# Nanobody variants against a Persicobacter Fic family protein

Target, a Fic family protein from Persicobacter: MRKFTYLSKASLLEIQATSINRFGGLHGIKSPEHEGLIDSVLSHIQNDDYYPDLVSKSTFLYWSLIKNHCFQDGNKRVALASVISFWFGNGVDPDRISDFVRDQGANLTENIAGGKVEREELYQIIAKVLDEPSAMQ

Starting nanobody, numbered sequentially along the chain: DVQLQESGGGLVQAGGSLRLSCAASGSDSTLYIMGWWRQAPGKEREFVARITSSGTAYLADSVKGRFTISIDSAENTLALQMNRLKPEDTAVYYCFAFFDRVYWGQGTQVTVSS

Predicted complex (target, then binder):
Amino acid sequence: MRKFTYLSKASLLEIQATSINRFGGLHGIKSPEHEGLIDSVLSHIQNDDYYPDLVSKSTFLYWSLIKNHCFQDGNKRVALASVISFWFGNGVDPDRISDFVRDQGANLTENIAGGKVEREELYQIIAKVLDEPSAMQ
Amino acid sequence: DVQLQESGGGLVQAGGSLRLSCAASGSDSTLYIMGWWRQAPGKEREFVARITSSGTAYLADSVKGRFTISIDSAENTLALQMNRLKPEDTAVYYCFAFFDRVYWGQGTQVTVSS
């Protein structure tokens, strides 16, 4: 039986604050509308009918945090740190996480933000990291 | 650059307790996540516990209720309190941390005799 541990909005804000404290910038979420987008993303990934596995949940989380740009600053760093935190909380092998950060990491985040990597391609990349069969088409 | 040093491992009888510590050095900033994984001989690595800088903890079902994870943010020191130890808890315990990449300790041996 699959059970998943999910991030909270508080966790995302903590990740953002940590990023800002290290690298500078403005704390917080841009607006109430952007806060609603965060709530929506965190709620959607909990729906197993649409996101049945860690690959599909991770893809939507990472993609949405990059594209929705909800924080004042640090959006790319928050997106990456959030998906990694999600993986750690769900027992993903730390060696696979370490390899992903080394081999993909910020470059992948930049390429998604810049439109060079599509959502379907991201799904396949994450599937390889998590060593799970693709559940989406 | 972050360096991790584990301590507190050893030999203990079943039902006993151990406290593992992991000191993080080389960072002026709070780490996003710290935690523990373990590996028993001939088995795959197993997640044990993680904690965020705010103190939000998650523990594996196999250790929940017996183990407690904590962090001293002022000293960047992670602790794992292991109570009611069982022979199946025997493993090398690895501290890990994440900020810009995953950092690992060298591991500390915990051996629980029956």

All structures and outcomes here come from computed comparisons of modelled interfaces, not from measurement.

## 1. I33V+V102A

Problem: Does I33V+V102A favour or disfavour binding to the target?

Solution: It is predicted to disfavour binding. In the parent sequence, CDR1 residue I33 packs against target S85 and F88, and CDR3 residue V102 against target F88, I97 and S98. The variant has no reliable bound model. Both substitutions shorten hydrophobic side chains, which may leave F88 poorly covered.

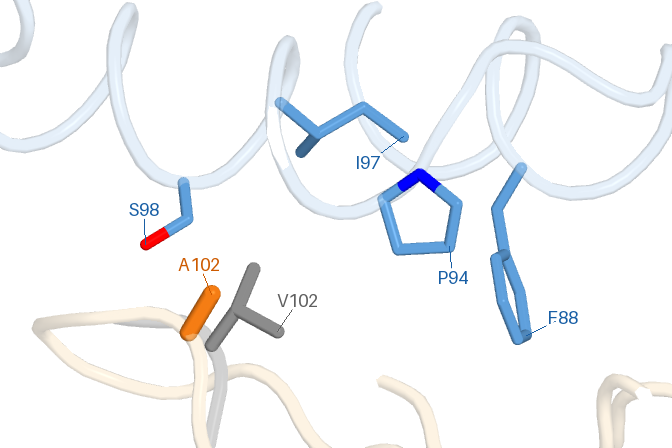
V102A near target F88, P94, I97 and S98, with the old side chain gray, the new one orange and target residues blue. Only one of the repeated predictions is pictured each time, with dashes for its possible hydrogen bonds; the discussion ignores those that don't recur across predictions.

## 2. T56S+Y58Q

Problem: Does the T56S+Y58Q variant improve binding?

Solution: Yes, an improvement is predicted. In CDR2, T56 has no consistent contact, while S56 brushes target S11. Y58 only grazes target G89, whereas Q58 packs against T5 in a target loop. Slimmer polar side chains may suit this edge, though neither substitution can be credited alone. Both carry forward.

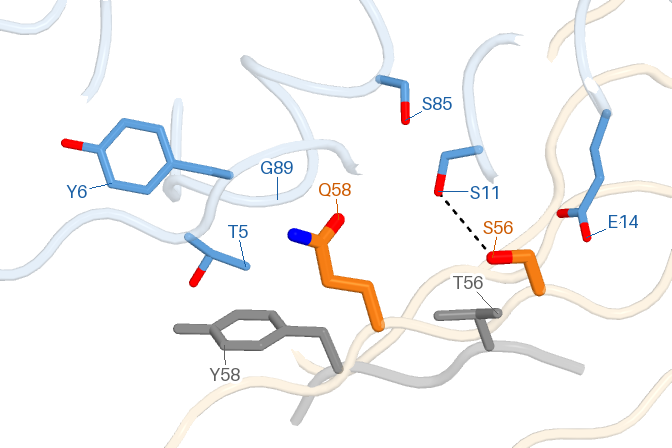
T56S+Y58Q with target T5, S11, E14 and G89.

## 3. Y32T+I33L

Problem: Is the Y32T+I33L variant likely to gain or lose affinity?

Solution: It is expected to lose affinity. CDR1 residue Y32 lies against the target's helical T18, S19 and A81, with I33 on target S85. The variant cannot be placed with confidence. Threonine probably cannot span the surface the ring covers, and leucine's different branching may also matter.

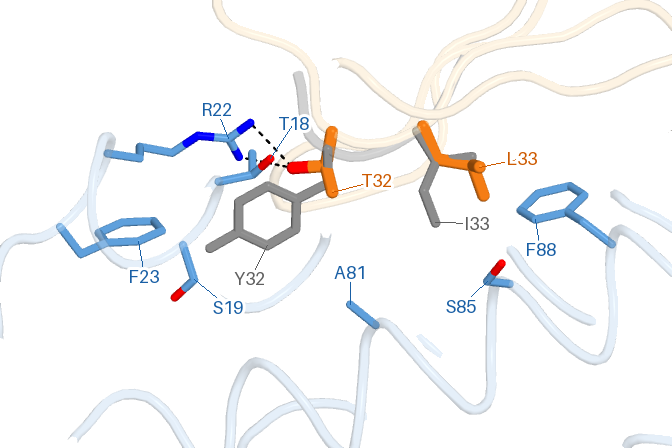
Y32T+I33L with target T18, S19, A81, S85 and F88.

## 4. Y32P+I33T

Problem: Is Y32P+I33T an upgrade?

Solution: No, it is a predicted downgrade. The same CDR1 contacts are at stake, and again no dependable pose emerges. Proline removes the aromatic ring and restricts the backbone, while threonine makes position 33 smaller and more polar. Either could loosen the fit against the target helices.

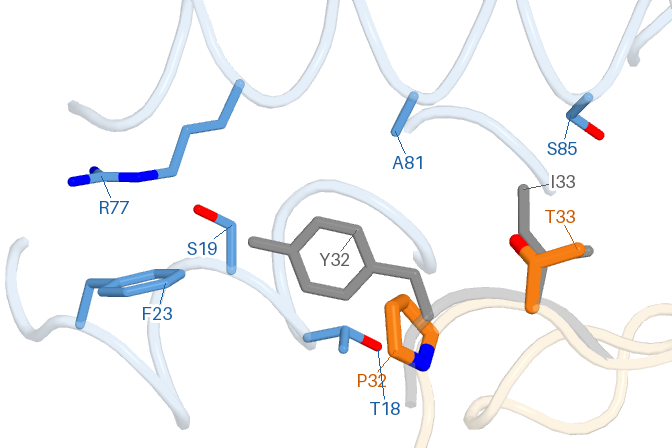
Y32P+I33T laid onto the parent's pose, near target T18, S19, A81 and S85.

## 5. S29Q+F96P

Problem: Does S29Q+F96P favour or disfavour binding?

Solution: It strongly disfavours binding in the prediction. S29 in CDR1 has no lasting contact, but F96 in CDR3 packs against target F88. The variant's placement is uncertain. Proline is the likelier culprit, since it removes aromatic packing and could distort the base of CDR3.

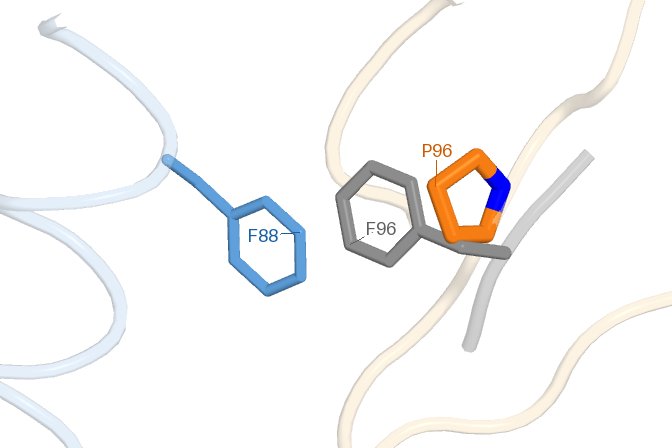
F96P beside target F88.

## 6. F99A+R101K

Problem: Does the F99A+R101K variant represent an improvement?

Solution: Yes, binding is predicted to improve. In CDR3, A99 gives up the packing of F99 against target R22 and F23. Position 101 stays positive, its light touch moving from target V101 to S98. Meanwhile, binder Q58 gains packing on target G89, and binder V102 gains packing on P94 and a backbone hydrogen bond to S98. Shedding bulk may let CDR3 settle better. Both substitutions are kept.

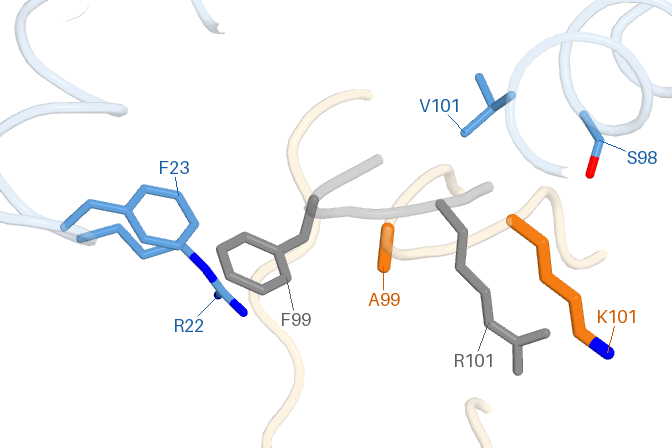
F99A+R101K with target R22, F23, S98 and V101.

## 7. S54I+V102K

Problem: Is the S54I+V102K variant likely to gain or lose affinity?

Solution: A large loss is expected. CDR2 residue S54 hydrogen-bonds to target E14, and binder V102 nestles against target F88, P94 and S98. No credible complex is found for the variant. Isoleucine may crowd E14, and lysine brings a long, charged chain to a largely nonpolar patch.

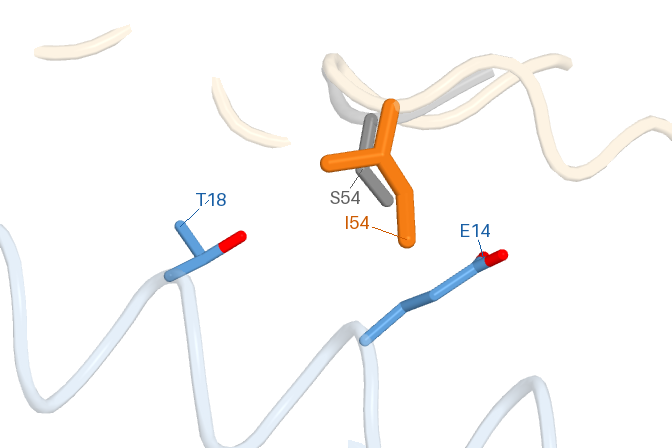
S54I laid onto the parent's pose, near target E14 and T18.

## 8. F98Y+V102R

Problem: Is F98Y+V102R an upgrade?

Solution: No, it is modelled as a major downgrade. CDR3 residue F98 rests on target I84, F88 and V101, and binder V102 also meets F88. The variant yields no reliable pose. Tyrosine adds a hydroxyl to this hydrophobic area, and arginine may be too bulky and polar to replace valine.

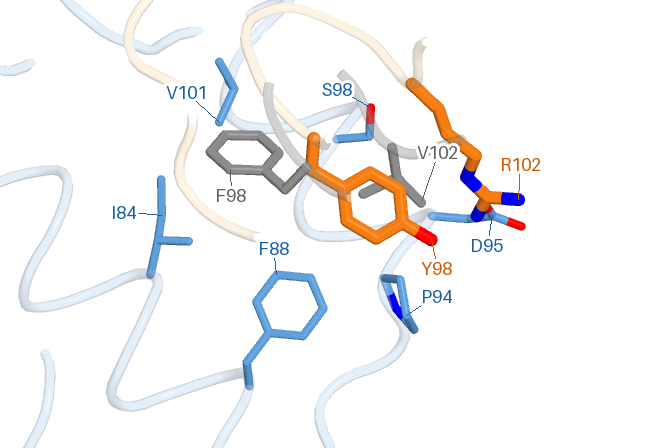
F98Y+V102R with target I84, F88, P94, S98 and V101.

## 9. Q58L+V102M

Problem: Does Q58L+V102M favour or disfavour binding?

Solution: It is predicted to disfavour binding strongly, with no trustworthy bound model. Binder Q58 hydrogen-bonds to target T5, which leucine's side chain cannot do. Methionine keeps position 102 nonpolar but is longer than valine. Shape may therefore matter beside target F88, although Q58L could also explain the result.

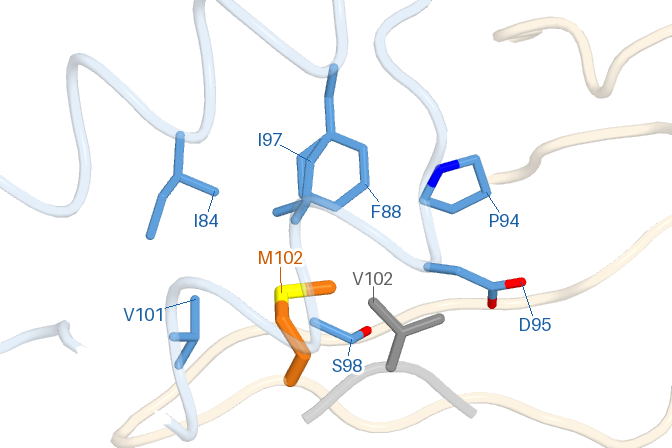
V102M with target F88, P94, I97 and S98.

## 10. F98Y

Problem: Does the F98Y variant improve binding?

Solution: No, a regression is predicted. Binder Y98 keeps target I84 and V101 but trades F88 for A81. Binder Y32 gains packing on target I15, S19 and A81, while binder I33 and R50 lose F88 and framework F47 loses G91. The hydroxyl may shift the nanobody away from F88 at a net cost in this parent sequence.

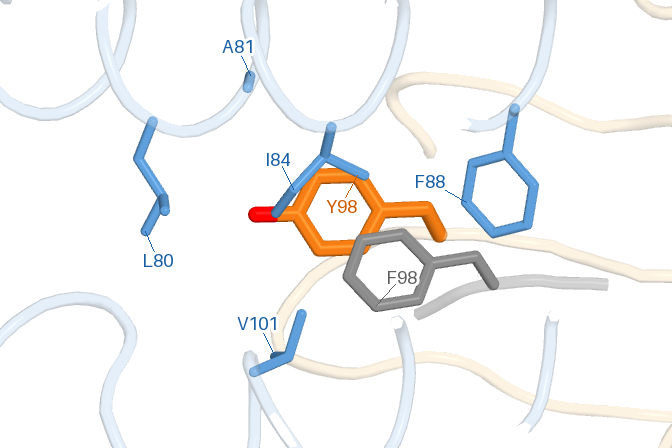
F98Y with target A81, I84, F88 and V101.

## 11. S56K+D100E

Problem: Is the S56K+D100E variant likely to gain or lose affinity?

Solution: It is expected to lose considerable affinity. Binder S56 hydrogen-bonds to target S11, whereas K56 packs against E14 without forming a salt bridge. In CDR3, D100 skims target V101, and E100 skims R22 too. Binder T30 and S53 gain contacts, but R50 leaves target F88, and F96 and V102 leave P94. The longer side chains may tilt the nanobody off that hydrophobic patch.

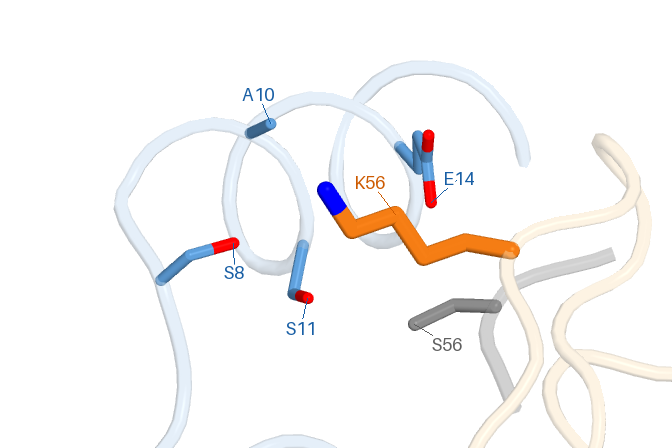
S56K with target S8, A10, S11 and E14.

## 12. S56T+K101I

Problem: Is S56T+K101I an upgrade?

Solution: No, a steep downgrade is predicted. Binder position 56 switches its hydrogen bond from target S11 to E14. Position 101 loses its charge and grazes target V101 instead of S98. Despite gains at binder T30, S53 and F98, binder I33 and R50 lose target F88, and F96 loses P94. That lost packing may outweigh the gains.

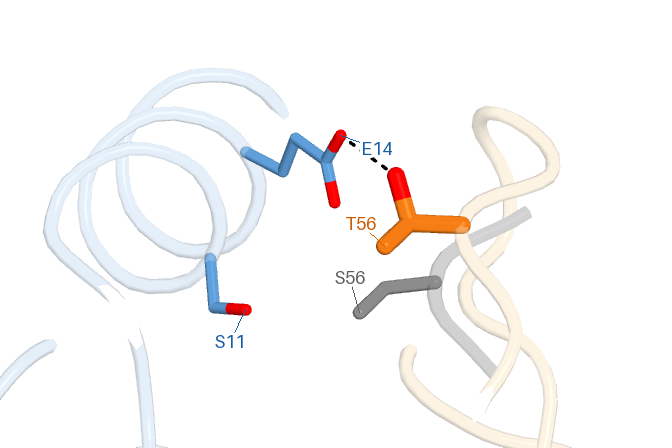
S56T with target S11 and E14.

## 13. S54G

Problem: Does S54G favour or disfavour binding?

Solution: It strongly favours binding in the prediction. Binder G54 gives up serine's hydrogen bond and only brushes target E14. Binder Y32 gains packing on target I15, S19 and A81, while W37, F47 and R50 lose target D93, G91 and F88, respectively. These contacts do not explain so large a gain. Glycine may let CDR2 turn more comfortably beside the helix. S54G joins the parent sequence.

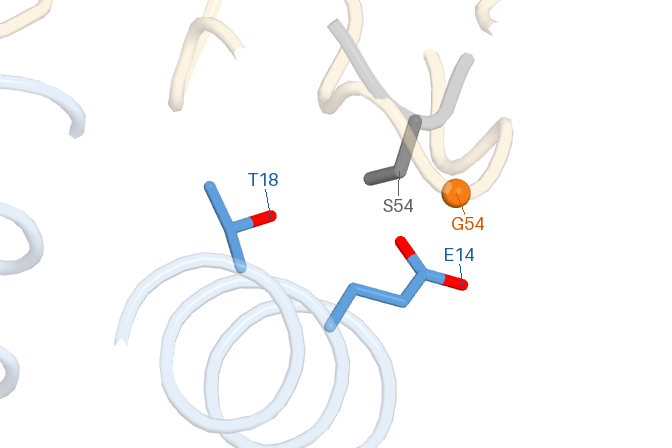
S54G near target E14 and T18.

## 14. G54S+Q58Y

Problem: Does the G54S+Q58Y variant represent an improvement?

Solution: No, a large regression is predicted. Binder S54 packs against target E14 again. Y58 keeps target T5 but loses glutamine's packing on G89 and hydrogen bond to its backbone. Binder T52 and S56 also leave target S11, and the salt bridge from binder R45 to target D93 disappears. Given variant 13, restoring serine probably explains much of the decline.

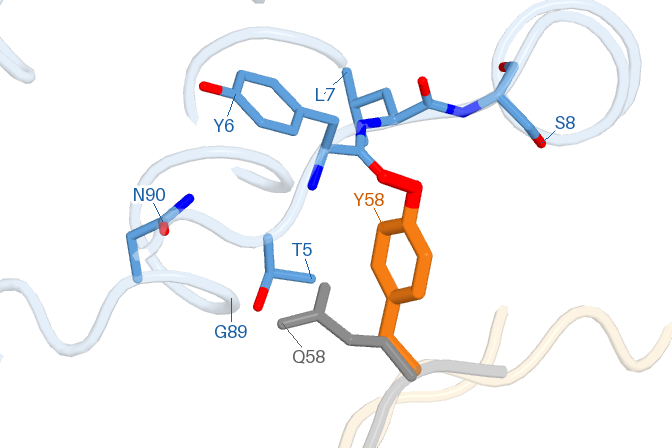
Q58Y with target T5, Y6, G89 and N90.

## 15. T30K+F98Y

Problem: Is the T30K+F98Y variant likely to gain or lose affinity?

Solution: It is expected to gain affinity. In CDR1, T30 only skims target T18 and R22, whereas K30 packs against N21 and R22 and makes a backbone hydrogen bond to R22. Binder Y98 keeps the contacts of F98 with target A81, I84 and V101. Lysine's reach plausibly helps, as F98Y alone fared worse, but that comparison used an earlier parent sequence. Both substitutions are kept.

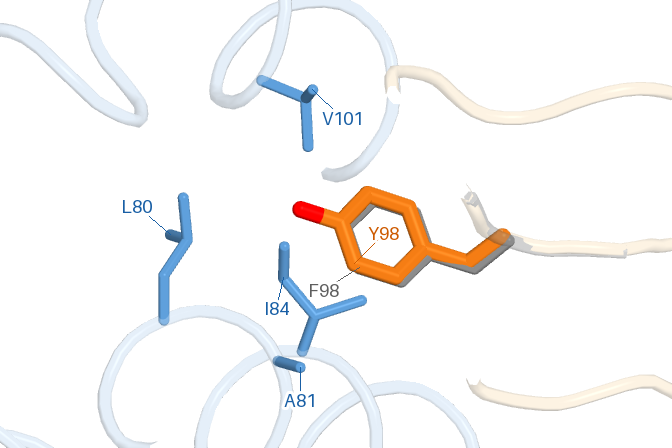
F98Y with target L80, A81, I84 and V101.

## What the predictions favour

The best design carries T30K+S54G+T56S+Y58Q+F98Y+F99A+R101K. Its interface is modelled with confidence, and its predicted binding is far better than that of the start.

Its sequence is: DVQLQESGGGLVQAGGSLRLSCAASGSDSKLYIMGWWRQAPGKEREFVARITSGGSAQLADSVKGRFTISIDSAENTLALQMNRLKPEDTAVYYCFAYADKVYWGQGTQVTVSS

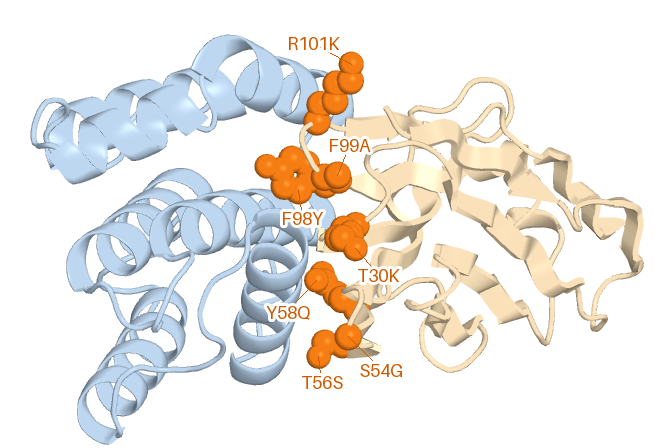
The final complex, with the target pale blue, the nanobody pale orange and side chains that differ from the start as orange spheres.

The predictions favour hydrophobic cover around target F88, supplied by binder I33, W37, F47, F96 and V102, with W104 on target P94. Aromatic rings at binder positions 32 and 98 lie on the neighbouring helices, while position 99 can be small.

Near target S11, E14 and T18, the models favour a compact CDR2, with glycine at 54 and small hydroxyl side chains at 52, 53 and 56. Binder Q58 offers a polar match for target T5 and G89, and K30 reaches target N21 and R22. Salt bridges join binder D28 to target R22, R45 to D93 and D95, and D61 to K3.

The predictions argue against replacing binder Y32, I33, F96 or V102, or enlarging position 56, though these changes were only tried in pairs. The clearest single preference is for glycine over serine at binder position 54.